# A minibinder on the strand face of a CopG family protein

The binder covers a largely hydrophobic face of β-strands, edged by charged residues and the C-terminus, on a CopG family ribbon-helix-helix protein from Methanomassiliicoccales. All structures and changes in binding described here are computed, not measured.

Target sequence: MPVISVSLTDKNVEDLEALQKDLGFGGRSEAIRAAMRTLLAETSERRSMVGQVDGVLIMVNDACASVSIHDIYHDNHPLIKTHVHNHLGNHKCMNMMVLSGEAAEINELLDQMYRLEGIAYLKFIRS

Starting binder, 64 residues: SEMLPRNPPIGRALAEAFAEMLRLGRTPPPRAIELQRQLAERSKSPRVRRVARAGLREAARRAQ

The binder's second helix supplies most of the interface, lying across target V56, I58, M94, M96, Y121 and I125. Each mutant is made from the incumbent, the best design so far, and compared with it. Edits always name binder residues.

## 1. A17S

With A17S, binding is predicted to be compromised. In helix 2, A17 rests against target V56 and I58, whereas the serine mutant cannot be placed on the target with confidence. A hydroxyl probably sits poorly among these nonpolar side chains, shedding water without finding a partner. Alanine stays.

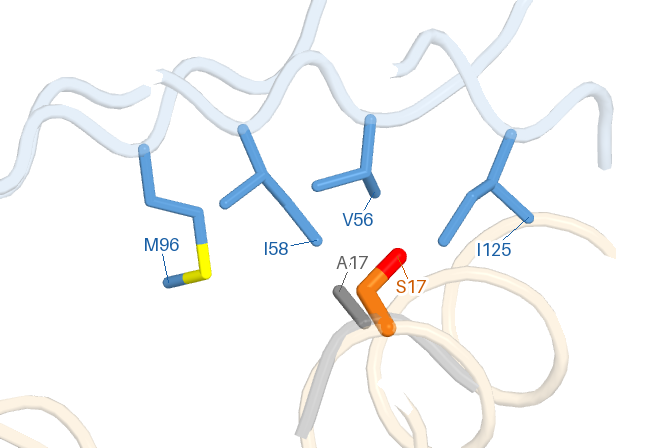
A17S laid onto the earlier pose, with the old side chain in gray, the new one in orange, and target V56, I58, M96 and I125 in blue. In every panel, a dashed line is a polar contact in that particular model; some don't hold up in repeat predictions, and the text doesn't count them.

## 2. R12Q

According to the model, R12Q likely diminishes binding. From helix 2, R12 hydrogen-bonds to the backbone of target R126 and S127 and leans on S127. The mutant has no reliable bound structure. Shorter and uncharged, glutamine may be unable to hold the end of the target chain, and arginine is kept.

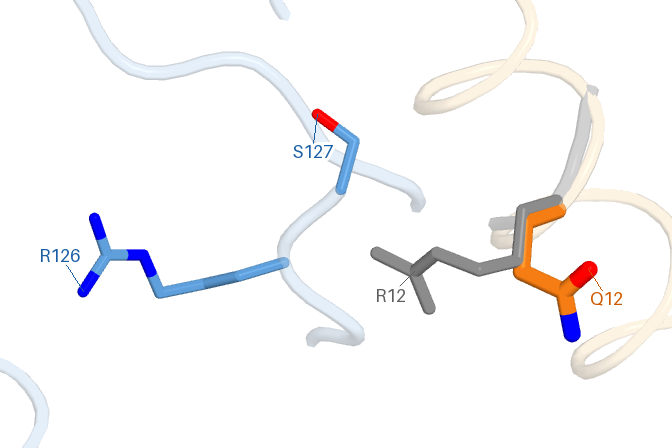
R12Q beside target R126 and S127.

## 3. L24G

In the L24G mutant, predicted recognition of the target is poorer than in the incumbent. L24, late in helix 2, lies against target Y121; with glycine, the model finds no convincing way to dock. Losing the side chain removes a hydrophobic contact and may also loosen the helix. The edit is dropped.

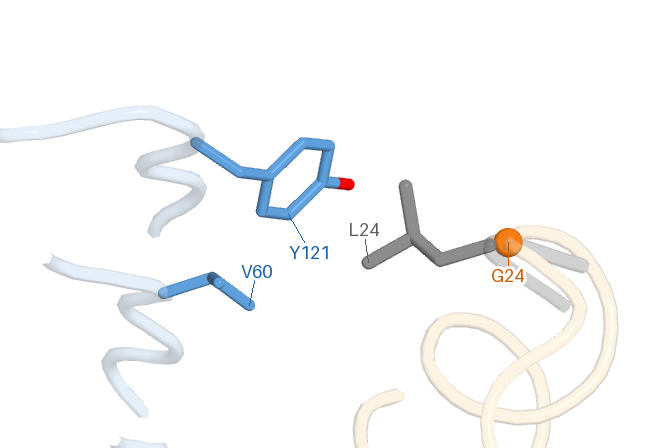
L24G laid onto the earlier pose, near target V60 and Y121.

## 4. L14Y

With L14Y included, the binder is expected to outbind the incumbent by a wide margin. In helix 2, L14 touches target V56 and M96, while tyrosine keeps only M96. Binder M3 gains a contact with target K81, but binder A17 and E20 leave target I58, and binder R12 loses its hydrogen bond to the target S127 backbone.

Aromatic rings often pair well with methionine sulfur, which may help here, though the contacts alone do not explain so large a gain. L14Y is carried forward.

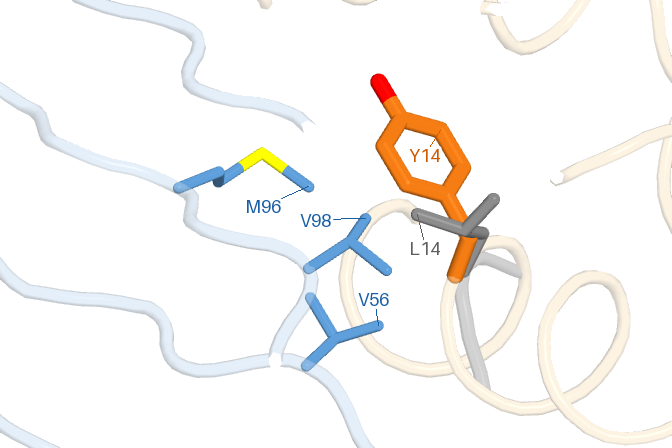
L14Y with target V56, M96 and V98.

## 5. I10L

Set against the incumbent, I10L comes out better in predicted binding. In the incumbent, I10 of helix 2 touches only target D54; leucine also reaches G55, V98 and S127. Elsewhere, binder P29 meets target V84, and binder E20 stops packing against target K123.

Leucine is the same size as isoleucine but branches farther from the backbone, which plausibly suits both the helix and this patch. I10L joins the incumbent.

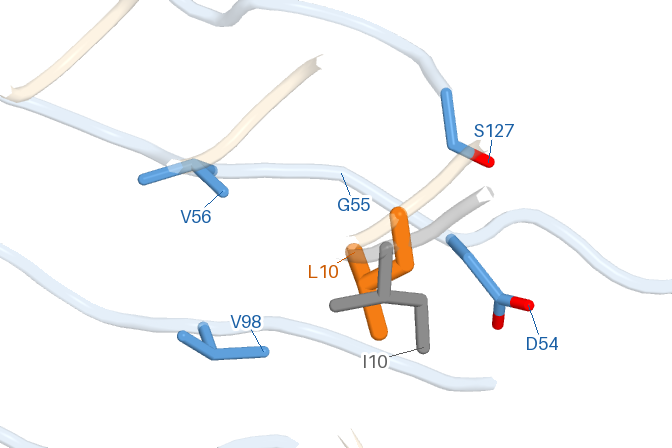
I10L among target D54, G55, V56, V98 and S127.

## 6. R26K

Modeling suggests that with R26K the binder retains about the same affinity. R26, in the loop after helix 2, contacts target L88, and lysine adds V60. Both offer these nonpolar neighbors a flexible chain with a charged tip, which may be why the swap matters little. The incumbent stands.

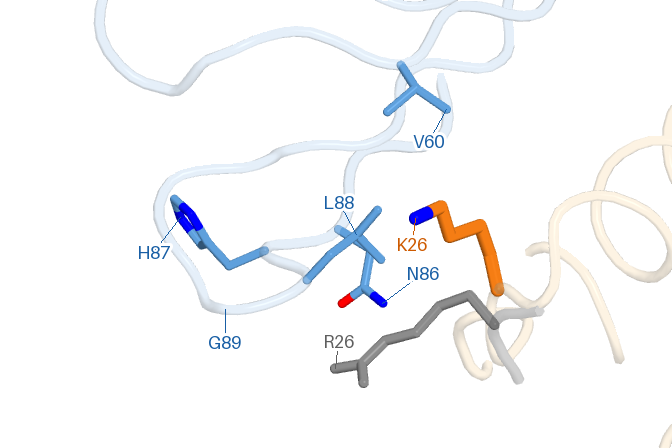
R26K near target V60, N86, H87, L88 and G89.

## 7. R26I

If R26I is made, the model expects binding to improve. Isoleucine preserves the loop's contact with target L88 and adds M94, while binder P29 loses target V84. Since lysine also adds a contact but brings no predicted benefit, the gain probably comes from fitting a compact, uncharged side chain against this hydrophobic pair. R26I is carried forward.

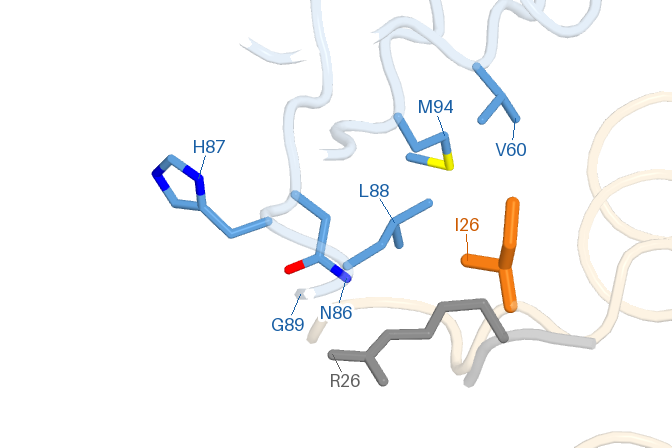
R26I with target V60, N86, L88 and M94.

## 8. S1G

From what the model says, S1G likely has little effect on binding. Neither serine nor glycine makes a lasting contact with the target from the binder's N-terminus, so there seems little to gain or lose. Serine remains.

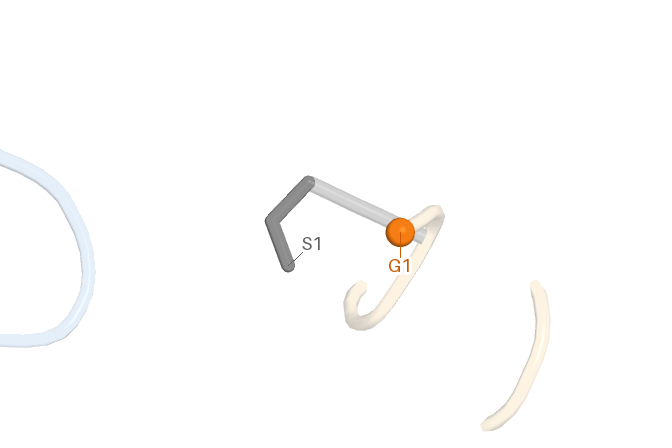
S1G with the old binder laid onto the new pose and no target residue near enough to draw.

## 9. L4W

In the L4W mutant, computed recognition roughly equals the incumbent's. L4 in helix 1 sits against target V98, but tryptophan finds no stable partner. Binder M3 and L10 lose target K81 and S127, respectively, while binder Y14 and E20 gain packing against target V56 and K123. These shifts may offset one another, and the edit is not kept.

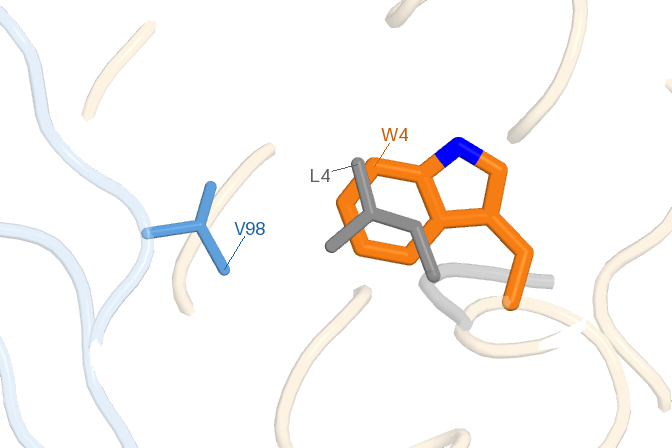
L4W beside target V98.

## 10. L24F

Carrying L24F, the binder is expected to underperform the incumbent. Phenylalanine still meets target Y121 from helix 2, but binder E20 no longer packs against that ring. Taken with L24G, this suggests that the site favors a medium aliphatic side chain: glycine offers too little, and a rigid ring may crowd its neighbors. Leucine stays.

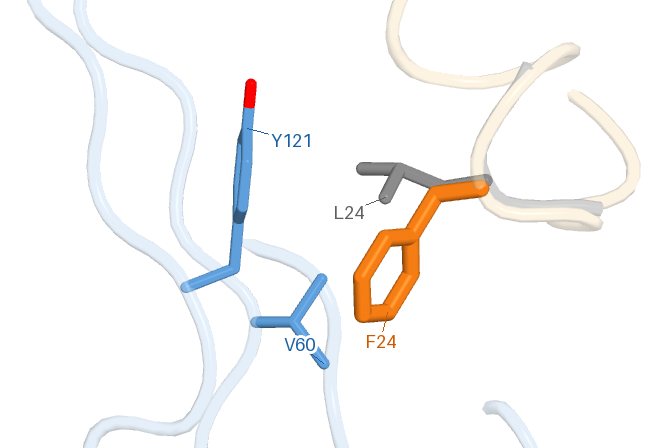
L24F with target V60 and Y121.

## 11. R31K

Compared with the incumbent, R31K is about equivalent in predicted binding. Both side chains reach target V84 from helix 3. Lysine adds a hydrogen bond to the target H83 backbone, and binder P29 regains target V84. The new bond may do little more than replace one to water. Arginine is retained.

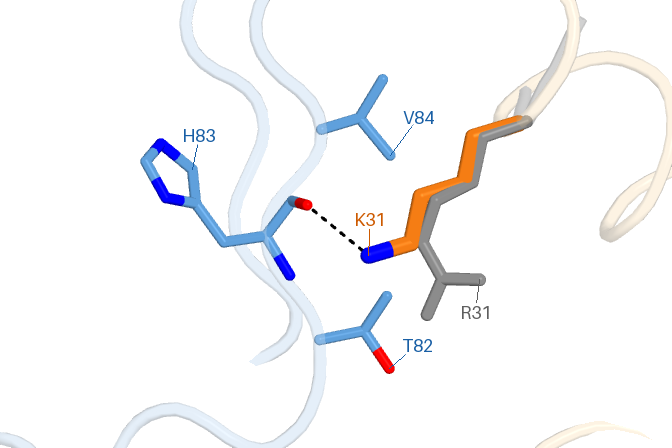
R31K alongside target T82, H83 and V84.

## 12. M21L

Modeling indicates that affinity holds roughly steady upon M21L. Leucine takes over methionine's contacts from helix 2 to target M94 and M96. Binder Y14 recovers target V56, and binder A17 and E20 recover target I58, without an evident payoff. Either hydrophobic side chain appears adequate, and the incumbent keeps methionine.

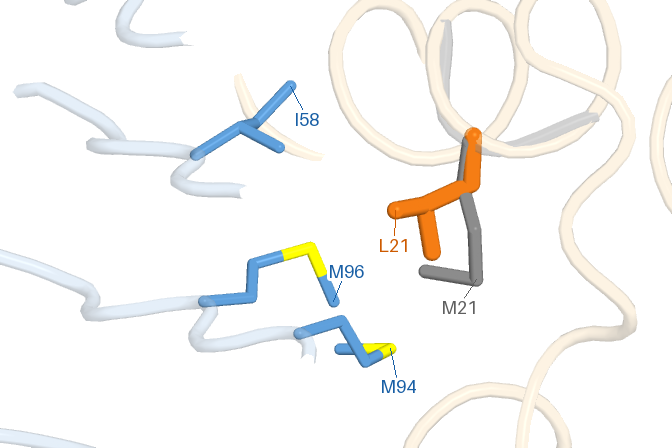
M21L with target I58, M94 and M96.

## 13. E16K

Making E16K leaves predicted binding essentially untouched. Lysine lies against target I125 as glutamate does, although binder R12 loses its hydrogen bond to the target R126 backbone. Tolerance of a charge reversal suggests that this helix 2 contact uses the side chain's carbon stem more than its tip. The edit is not adopted.

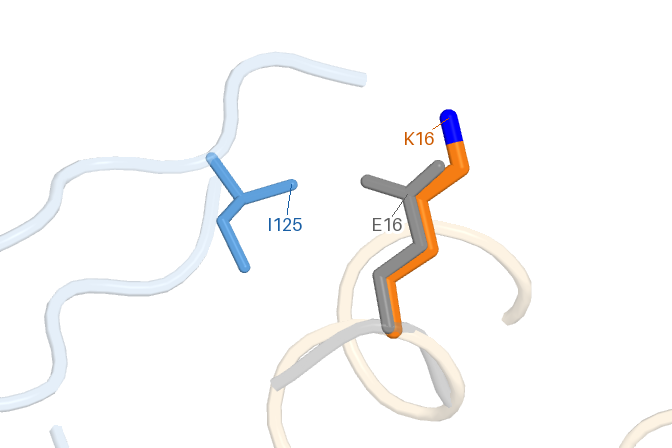
E16K beside target I125.

## 14. M3T

By the model's account, M3T likely makes little difference to binding. M3 in helix 1 reaches target K81, while the shorter threonine has no persistent contact. That interaction therefore looks dispensable, and the incumbent is unchanged.

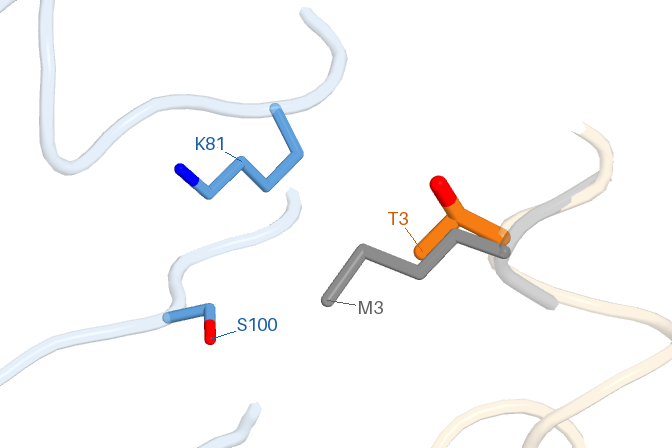
M3T near target K81 and S100.

## 15. A13S

The A13S mutant is predicted to recognize the target about as well as the incumbent. A13 in helix 2 nestles against target I125 and S127. Serine still touches I125, and it hydrogen-bonds to the backbone of both and to the S127 side chain. The backbone of binder P9 also bonds to target S127.

In exchange, binder P9 and L10 lose their packing against target S127, and binder R12 loses its bond to target R126. The gains and losses seem to cancel, and alanine stays.

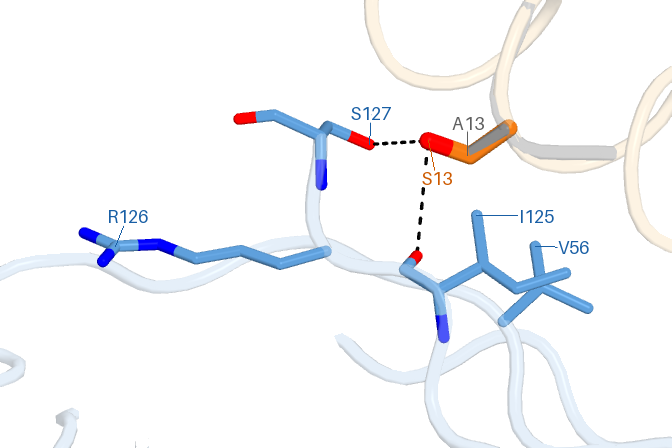
A13S among target V56, I125, R126 and S127.

## 16. E16F

With E16F in place, modeled binding tracks the incumbent closely. Like lysine, phenylalanine maintains this helix 2 contact with target I125, while binder R12 loses its bond to the target R126 backbone. Acidic, basic and aromatic residues fare alike, suggesting a permissive position. Glutamate remains.

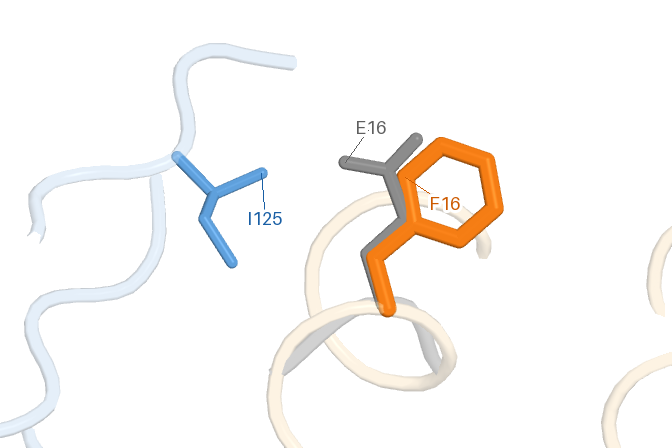
E16F next to target I125.

## 17. A17W

Against the incumbent, A17W is far worse in predicted binding. A17 sits on target V56, and the tryptophan mutant yields no trustworthy complex. Helix 2 probably runs too close to the strands here to admit an indole ring. Together with A17S, this points to a tight, nonpolar site. Alanine is kept.

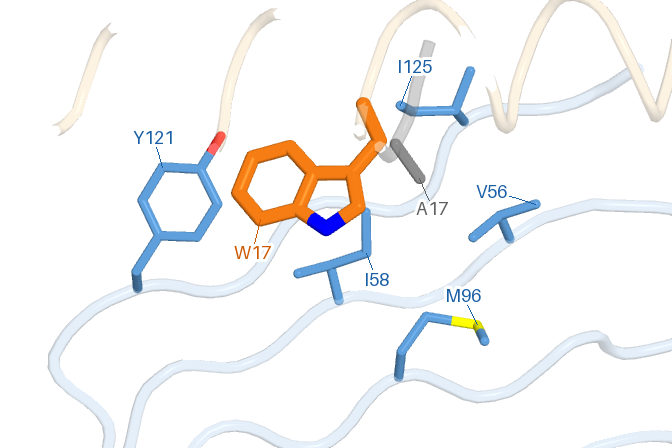
A17W with target V56, I58, M96, Y121 and I125.

## The best design and what the target favors

The best design combines L14Y, I10L and R26I. It has a confidently modeled interface and is predicted to bind far better than the start.

Final sequence: SEMLPRNPPLGRAYAEAFAEMLRLGITPPPRAIELQRQLAERSKSPRVRRVARAGLREAARRAQ

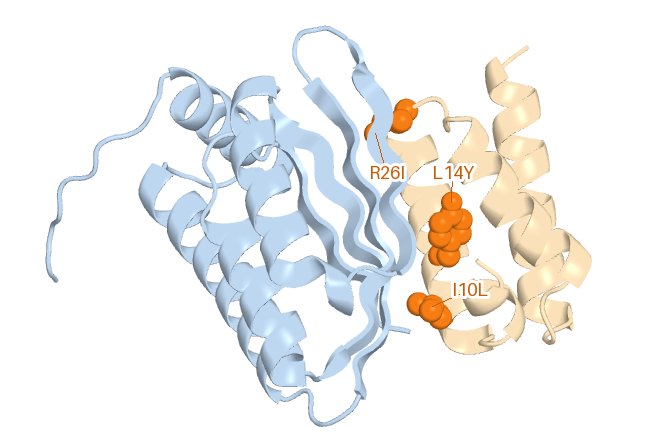
The final complex, with the target in pale blue, the binder in pale orange, and the side chains changed by I10L, L14Y and R26I as orange spheres.

The predictions favor a helix that lays well-fitted, mostly nonpolar side chains across the strands. That means tyrosine at binder position 14 against target M96, leucine at 10 by target D54 and V98, and alanine at 17 over target V56. Farther along, they favor methionine or leucine at 21 on target M94 and M96, leucine at 24 on target Y121, and isoleucine at loop position 26 against target L88 and M94.

Polar contacts border this core. Arginine is preferred to glutamine at binder position 12, by the target's C-terminus. Binder E20 bonds to target Y121 and K123, and binder N7 to target D54, though no mutant tests either. Binder positions 1, 3, 4, 13, 16 and 31 tolerate the edits tried, with no predicted gain even where hydrogen bonds are added. The models argue against a polar or bulky residue at 17, glycine or an aromatic ring at 24, and trading away the arginine at 12.